Substitutions in a minibinder against an archaeal ZPR1-type zinc finger protein

The surface covered by the binder ran along an exposed β-strand of the target, a zinc finger ZPR1-type domain-containing protein from Archaea. It extended to the neighbouring helices on one side, to a cysteine-containing hairpin on the other, and to the target's C-terminal residue. The 73-residue binder met this surface mainly with a three-stranded sheet. All structures described here were modelled, and every gain, loss or lack of change was estimated by computation rather than measured.

Target sequence: MRSEMKIECPVCRENSGLFQVTENIPHFGQTLLSSFYCKHCGYRFSDVITTEIKQGAEFKAEVRSAADLNTRVVKSSTAFVEISRPEISVQPGPASIGVITNIEGLLEAMIGPTKSVAFEGGEKIKKLAEIKLKQLMEAKEGKIPFRVKLSDPFGNSALIGKNVKKRFLSKKEIRKLEEKLGF

Starting binder sequence: MTAKTAEEAIEKAKAAAREKAGNPDDVKLMGPDLNLFTLPDDDDNDVKFYFVEVFYMKKGESGQSLTAIPEEK

Here is the predicted structure of the unmutated complex.
Amino acid sequence: MRSEMKIECPVCRENSGLFQVTENIPHFGQTLLSSFYCKHCGYRFSDVITTEIKQGAEFKAEVRSAADLNTRVVKSSTAFVEISRPEISVQPGPASIGVITNIEGLLEAMIGPTKSVAFEGGEKIKKLAEIKLKQLMEAKEGKIPFRVKLSDPFGNSALIGKNVKKRFLSKKEIRKLEEKLGF
Amino acid sequence: MTAKTAEEAIEKAKAAAREKAGNPDDVKLMGPDLNLFTLPDDDDNDVKFYFVEVFYMKKGESGQSLTAIPEEK
Repeated sequence: MRSEMKIECPVCRENSGLFQVTENIPHFGQTLLSSFYCKHCGYRFSDVITTEIKQGAEFKAEVRSAADLNTRVVKSSTAFVEISRPEISVQPGPASIGVITNIEGLLEAMIGPTKSVAFEGGEKIKKLAEIKLKQLMEAKEGKIPFRVKLSDPFGNSALIGKNVKKRFLSKKEIRKLEEKLGF
Repeated sequence: MTAKTAEEAIEKAKAAAREKAGNPDDVKLMGPDLNLFTLPDDDDNDVKFYFVEVFYMKKGESGQSLTAIPEEK
């Protein structure tokens, strides 16, 4: 089910389109994808929210070949992402964006920030970032095996594929993640 | 440049966007996409940085500024 509605942009106050789609994602459930793009000022946001009541969960994917890079990713604005090689973790901030993508897309999304910190940091930070960048490129090409962990305290995120193991988070784990949201 | 908090990182990212736009008085700055990245090192010195996307509009044109701001310990 799809809809488009006009809303005022929160930045420039001009009307622009909010696009919403509800679909049933196999092995995840009924999902609302919302995206907004203001054609007048360029402001954008998106998020992914399950329309079902879900428990906080952790997903681990084993990536052993290029085919595993196609593992589907449903990442909400509250998703915590870790990869094992290169070792990188990403904690969502107060305005993090949700997306539906795959593991290759997660890696691609880490390349830009890692390049940026190599440019902005001192020599020690640059050297570390350059090592991580080489590993990200190798991982994106399917040349090295690695693991992806995705955790969402509200259950709005998932990894989907036969190479994925899911577990529900404990109440203590959920509380710890909630304390980290928004920094 | 570094930051100790997300709020400081956002303000520094906005300042960098104004400089990129060339005339700070003509720039509207808009809500960021912000995440905290951790790059572990083999030593005990993890690198943490805020990655901030700031949207700006100058004379009817729009753009974005993407800034990584290392966290100050």

In the starting model, the binder's first strand paired with the target strand through backbone hydrogen bonds from binder Leu34, Leu36 and Thr38 to target Gly93, Gln91 and Ser89, respectively. The second and third strands faced the target helices. In each round, a script made one or two substitutions in the parent sequence, meaning the best design up to that point, and the variant was compared with that parent.

Round 1. Val47Met decreased predicted affinity. Binder Val47, in the second strand, lay against the helical target residues Ile125 and Leu128, and methionine reached the same pair. Elsewhere, binder Phe37 lost its contact with target Met110. The longer, more flexible side chain thus found no new partner, and it may have suited this hydrophobic patch less well than compact valine, whose branched shape also favors a strand. The parent sequence was retained.

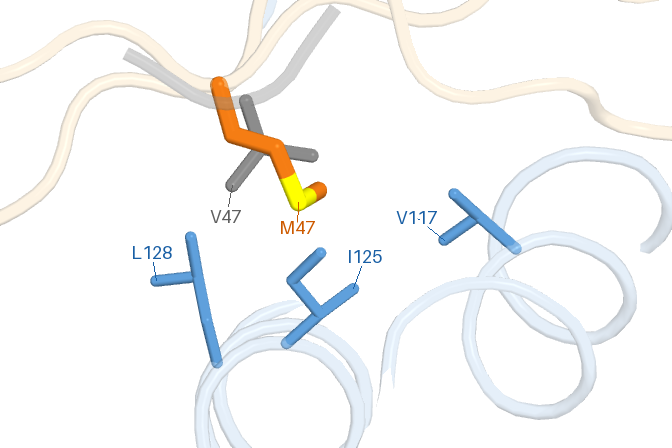
Val47Met beside target Val117, Ile125 and Leu128, with the old side chain in gray, the new one in orange and target residues in blue. Throughout, dashed lines are the polar contacts of just the one model drawn; only those that persist from model to model count as bonds in the text.

Round 2. Leu36Ile and Phe49Trp together had a strongly negative predicted effect, and the variant could not be placed on the target with confidence. In the parent, binder Leu36 formed the middle of the strand pairing and rested against target Gln91 and Phe183. Binder Phe49, in the second strand, covered target Pro113 and Val117. Isoleucine branches closer to the backbone than leucine, and tryptophan needs more room than phenylalanine, so either could have disturbed a close fit. Their effects could not be separated, and neither was kept.

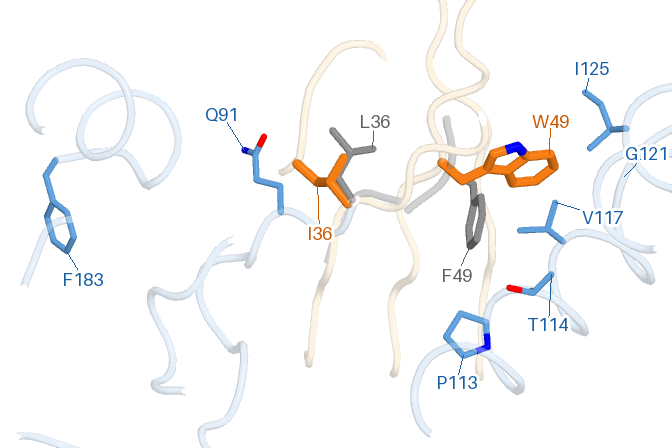
Leu36Ile and Phe49Trp, shown with target Gln91, Pro113, Thr114, Val117, Gly121, Ile125 and Phe183.

Round 3. The Phe51Leu variant was inferior by the score. The ring of binder Phe51, in the second strand, had spanned target Pro113 and Ser116, whereas leucine reached only Pro113. The contact of binder Phe37 with target Met110 was also lost, as was a hydrogen bond from the backbone of binder Ala68 to target Ser116. Hydrophobicity alone appeared insufficient here, probably because a broad, flat ring covered more of the helix. Phenylalanine remained in the parent sequence.

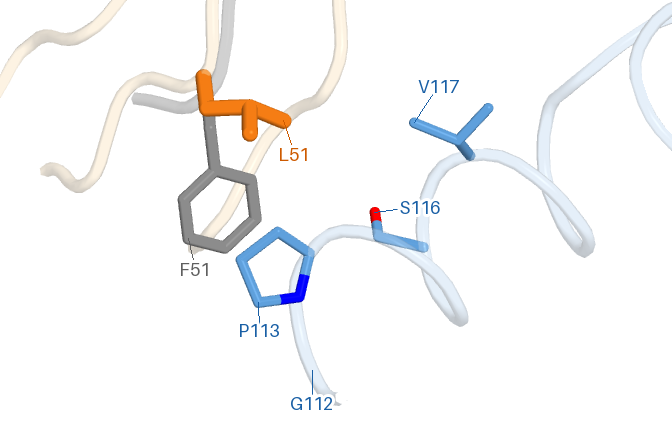
Phe51Leu and the nearby target residues Gly112, Pro113, Ser116 and Val117.

Round 4. With Phe49Gly, predicted affinity decreased sharply. No reliable binding arrangement emerged, so new contacts could not be assigned. Glycine removed the entire side chain that had covered target Pro113 and Val117, and its flexibility may also have destabilized the binder's second strand. This single substitution showed that the model depended heavily on position 49, although it did not establish whether tryptophan had caused the loss in round 2. The variant was discarded.

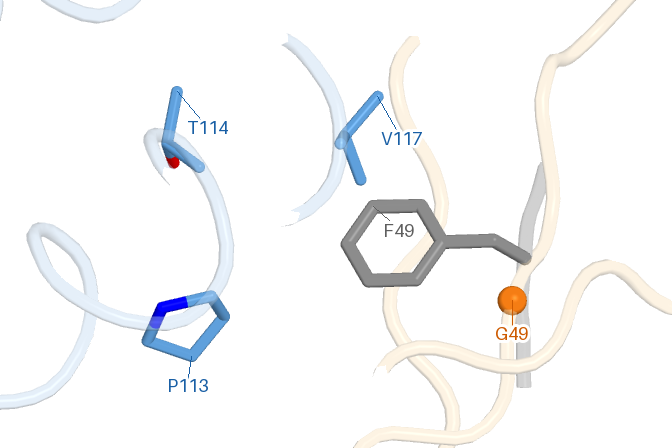
Phe49Gly, drawn with target Pro113, Thr114 and Val117.

Round 5. The combination of Asn35Glu and Ala68Asp gave much lower predicted affinity. The modelled position of the binder again became uncertain. In the parent, Asn35 in the first strand touched target Val90 and hydrogen-bonded to target Ser96, while Ala68 in the third strand sat against target Ser116 and Val117. Both substitutions placed a carboxylate by uncharged target residues, where shedding its water could have been costly. The loss could not be assigned to either one, and the parent sequence stood.

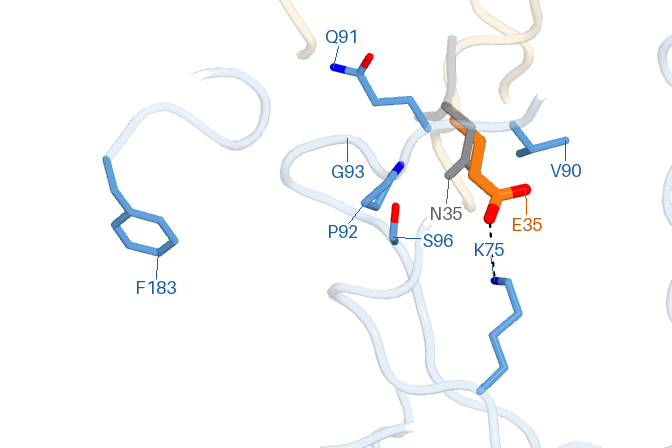
Asn35Glu among target Lys75, Val90, Gln91, Pro92, Gly93, Ser96 and Phe183.

Round 6. Leu34Ile increased predicted affinity. This first-strand binder residue kept its backbone hydrogen bond to target Gly93, but its side chain exchanged contact with target Phe183 for contact with target Pro94, in the loop following the paired strand. Isoleucine's preference for an extended backbone may have steadied this end of the pairing while supplying a nonpolar surface for the proline ring. The gain came despite loss of the hydrogen bond between the binder Ala68 backbone and target Ser116, suggesting that this bond was dispensable. The variant became the parent sequence.

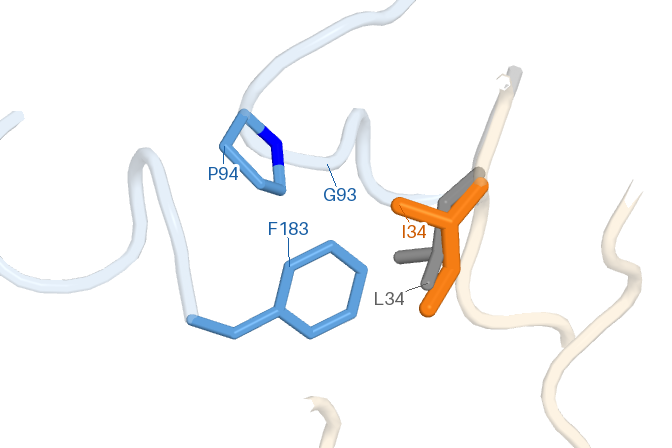
Leu34Ile next to target Gly93, Pro94 and Phe183.

Round 7. For Met30Pro combined with Pro40Tyr, the predicted effect was positive. Both positions lay in binder loops. Met30 had contacted target Val11, whereas proline only grazed target Tyr43. Pro40 had touched target Glu87 and accepted a hydrogen bond from target Lys132 through its backbone. Tyrosine kept both interactions, extended along target Ile88 and Ser89, hydrogen-bonded to Ser89 and added a backbone-to-backbone hydrogen bond with Glu87. Unlike proline, tyrosine has a backbone NH, which plausibly allowed the strand pairing to lengthen. The bond from binder Ala68 to target Ser116 also returned. Although the new contacts pointed to position 40, this round did not isolate its contribution. Both substitutions were carried forward.

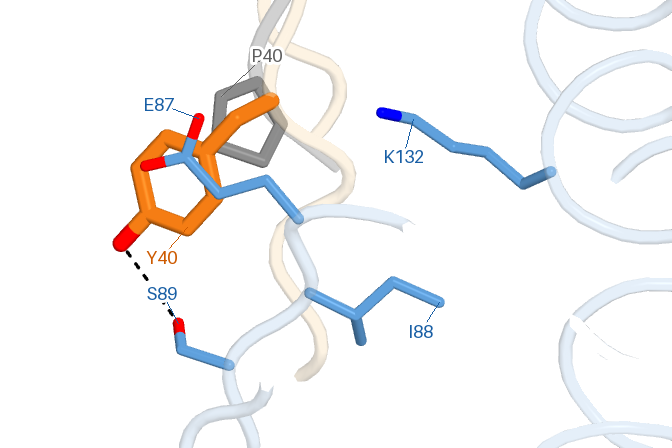
Pro40Tyr alongside target Glu87, Ile88, Ser89 and Lys132.

Round 8. Gly31Ser left predicted affinity essentially unchanged. The glycine, in a binder loop, had made only marginal contact with target Ala95, and serine was similarly peripheral to target Tyr43 and Arg44. The adjacent binder Pro32 settled against Ala95, without an evident benefit. A small polar side chain seemed to be tolerated here but formed no hydrogen bond to the target, and it was not adopted.

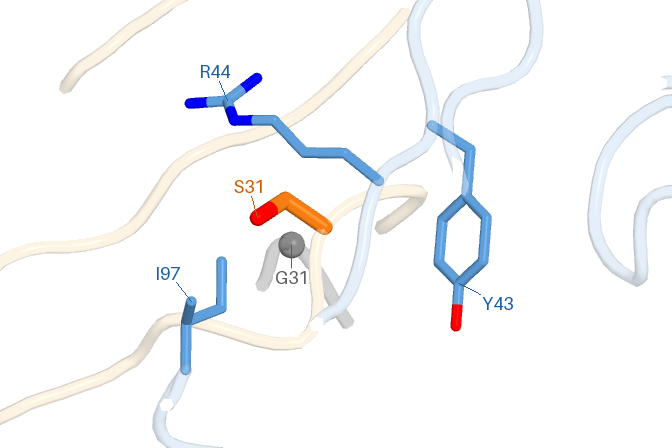
Gly31Ser in the vicinity of target Tyr43, Arg44 and Ile97.

Round 9. Predicted affinity was higher with Pro32Tyr. At the beginning of the binder's first strand, proline had scarcely reached target Ala95, whereas tyrosine lay firmly against it. Contacts with the target hairpin shifted as well: binder Pro30 gained Cys41 and Gly42, while binder Phe55 lost Gly42 and Tyr43. The improvement may have come from the ring covering alanine's small nonpolar side chain, from the repositioned binder loop, or from both. Tyr32 was incorporated into the parent sequence.

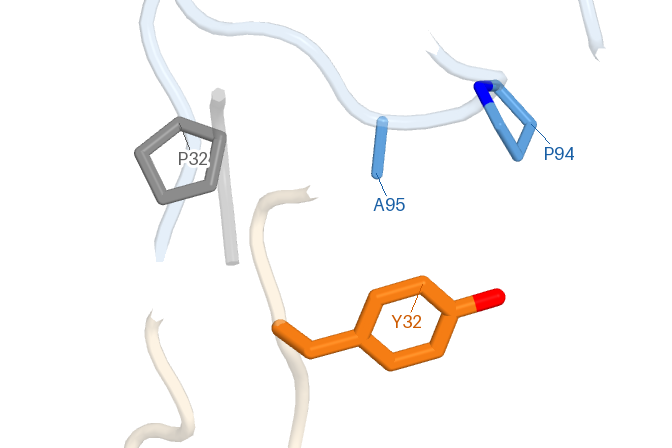
Pro32Tyr with target Pro94 and Ala95, the previous binder being superimposed on the new pose.

Round 10. Ala68Val had a negative predicted effect. Binder Ala68 had fitted against target Ser116 and Val117, but valine made no persistent contact with the target, and nearby binder Pro70 lost target Ile125. Since a larger side chain produced less contact, the likely explanation was that it did not fit and displaced the third strand from the helices. A need for a small residue would also be consistent with round 5, where aspartate was tested only as part of a pair. Alanine was retained.

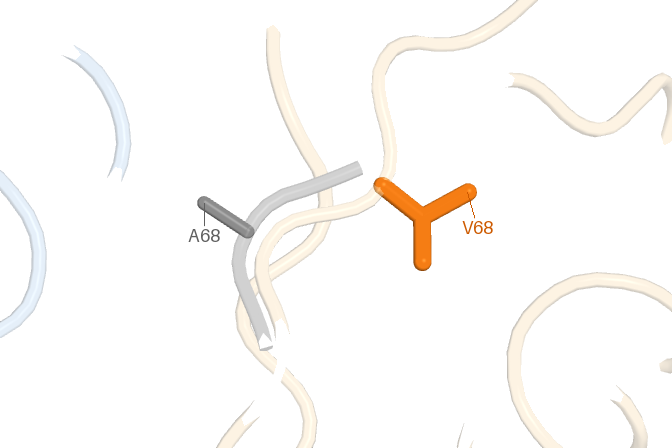
Ala68Val, with the previous binder superimposed on the new pose and no target residues drawn.

Round 11. The predicted effect of Asn35Arg was neutral. Arginine preserved this binder position's contact with target Val90, presumably through its aliphatic portion, but lacked the hydrogen bond to target Ser96. Binder Asp33 also lost contact with target Ile97. These interactions were apparently minor or offset in ways the contacts did not reveal. The loss in round 5 was therefore unlikely to reflect a strict need for asparagine. The parent sequence kept Asn35.

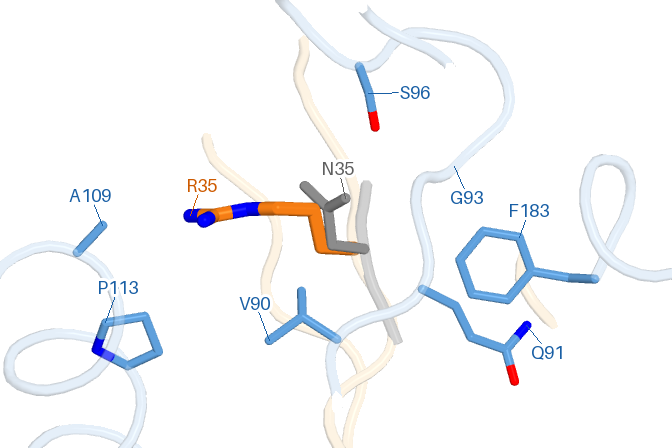
Asn35Arg, shown with target Val90, Gln91, Gly93, Ser96, Ala109, Pro113 and Phe183.

Round 12. Phe55Leu was neither superior nor inferior by the score. Binder Phe55, in the second strand, by then rested against target Arg44, and leucine did the same. A salt bridge between binder Glu53 and Arg44 appeared without yielding a net gain. In contrast to position 51, this site seemed to need no aromatic ring, perhaps because either side chain could lie along the arginine. The substitution was not carried forward.

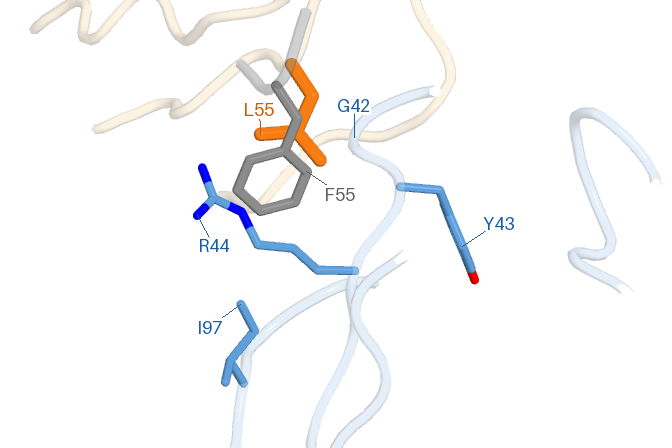
Phe55Leu near target Gly42, Tyr43, Arg44 and Ile97.

Round 13. Predicted affinity decreased with Tyr40Lys. Lysine kept the contact with target Glu87 and the backbone hydrogen bond to target Lys132, but formed no salt bridge with the glutamate. It lost tyrosine's contacts with target Ile88 and Ser89, the hydrogen bond to Ser89 and the backbone pairing with Glu87. Binder Leu39 also separated from target Ala129 and Lys132, and binder Asp44 came close to the like-charged Glu87. Because lysine also has a backbone NH, removing proline was evidently not enough to extend the pairing; the ring probably helped hold the loop in place. Tyrosine was retained.

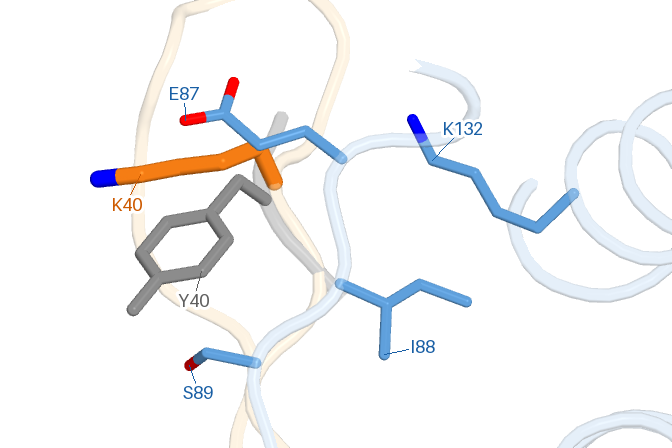
Tyr40Lys with target Glu87, Ile88, Ser89 and Lys132.

Round 14. Lys28Arg produced no appreciable change in predicted affinity. In this binder loop, lysine had only brushed target His40 and Cys41, while arginine made fuller contact with Cys41. The substitution conserved the positive charge, and the extra contact at the rim of the interface seemed to add little. The parent sequence was unchanged.

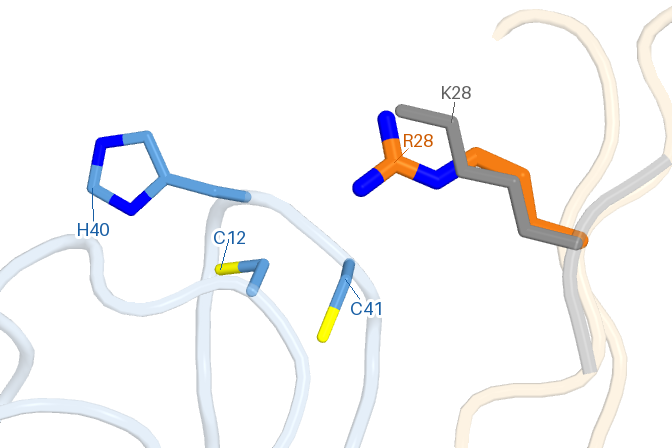
Lys28Arg beside target Cys12, His40 and Cys41.

Round 15. With Tyr40Phe, predicted affinity was about equal to that of the parent. Phenylalanine reproduced the contacts with target Glu87, Ile88 and Ser89 and both backbone hydrogen bonds, to Glu87 and Lys132. Only the side-chain hydrogen bond to Ser89 disappeared. Taken with the lysine result, this suggested that the ring mattered at binder position 40 and that the hydroxyl contributed little. Tyr40 remained in place.

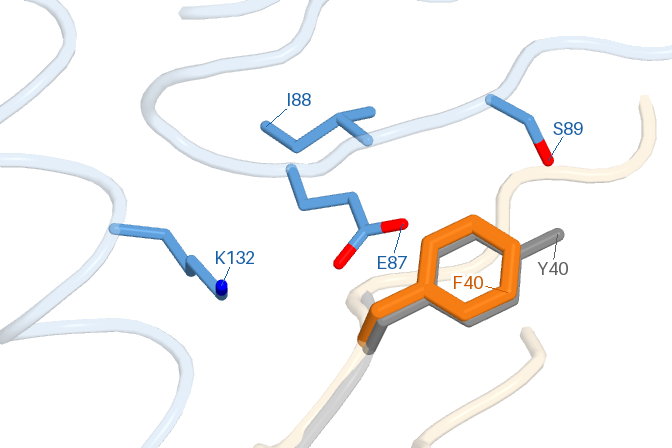
Tyr40Phe against target Glu87, Ile88, Ser89 and Lys132.

The best design overall was the one obtained in round 9, carrying Met30Pro, Pro32Tyr, Leu34Ile and Pro40Tyr. Its predicted affinity was much higher than that of the starting design, and its interface was modelled with confidence.

Final binder sequence: MTAKTAEEAIEKAKAAAREKAGNPDDVKLPGYDINLFTLYDDDDNDVKFYFVEVFYMKKGESGQSLTAIPEEK

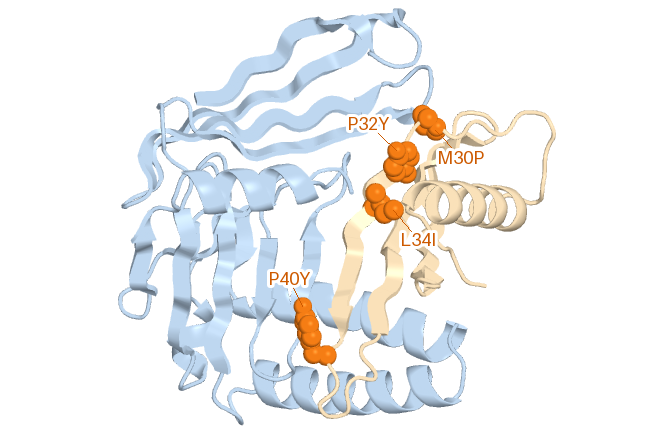
The whole final complex, with the target in pale blue, the binder in pale orange and side chains that differ from the start as orange spheres.

Overall, the predictions favored a binder that paired its backbone with the target from Glu87 to Gly93 and covered both ends of that stretch with nonpolar surface. The preferred binder residues were isoleucine at 34 against target Pro94, tyrosine at 32 against target Ala95, and tyrosine or phenylalanine at 40 along target Glu87 to Ser89. Binder Leu36, Phe37 and Leu39 lined the pairing, although none was varied alone. Against the target helices, the predictions favored phenylalanine at binder positions 49 and 51 over Pro113, Ser116 and Val117, compact valine at 47 beside Ile125 and Leu128, and small alanine at 68. Binder positions 28, 31, 35 and 55 each tolerated an alternative without gain. The changes to avoid, by these predictions, were removing the rings at 40, 49 or 51, enlarging the side chains at 47 or 68, and introducing the pairs Leu36Ile with Phe49Trp or Asn35Glu with Ala68Asp.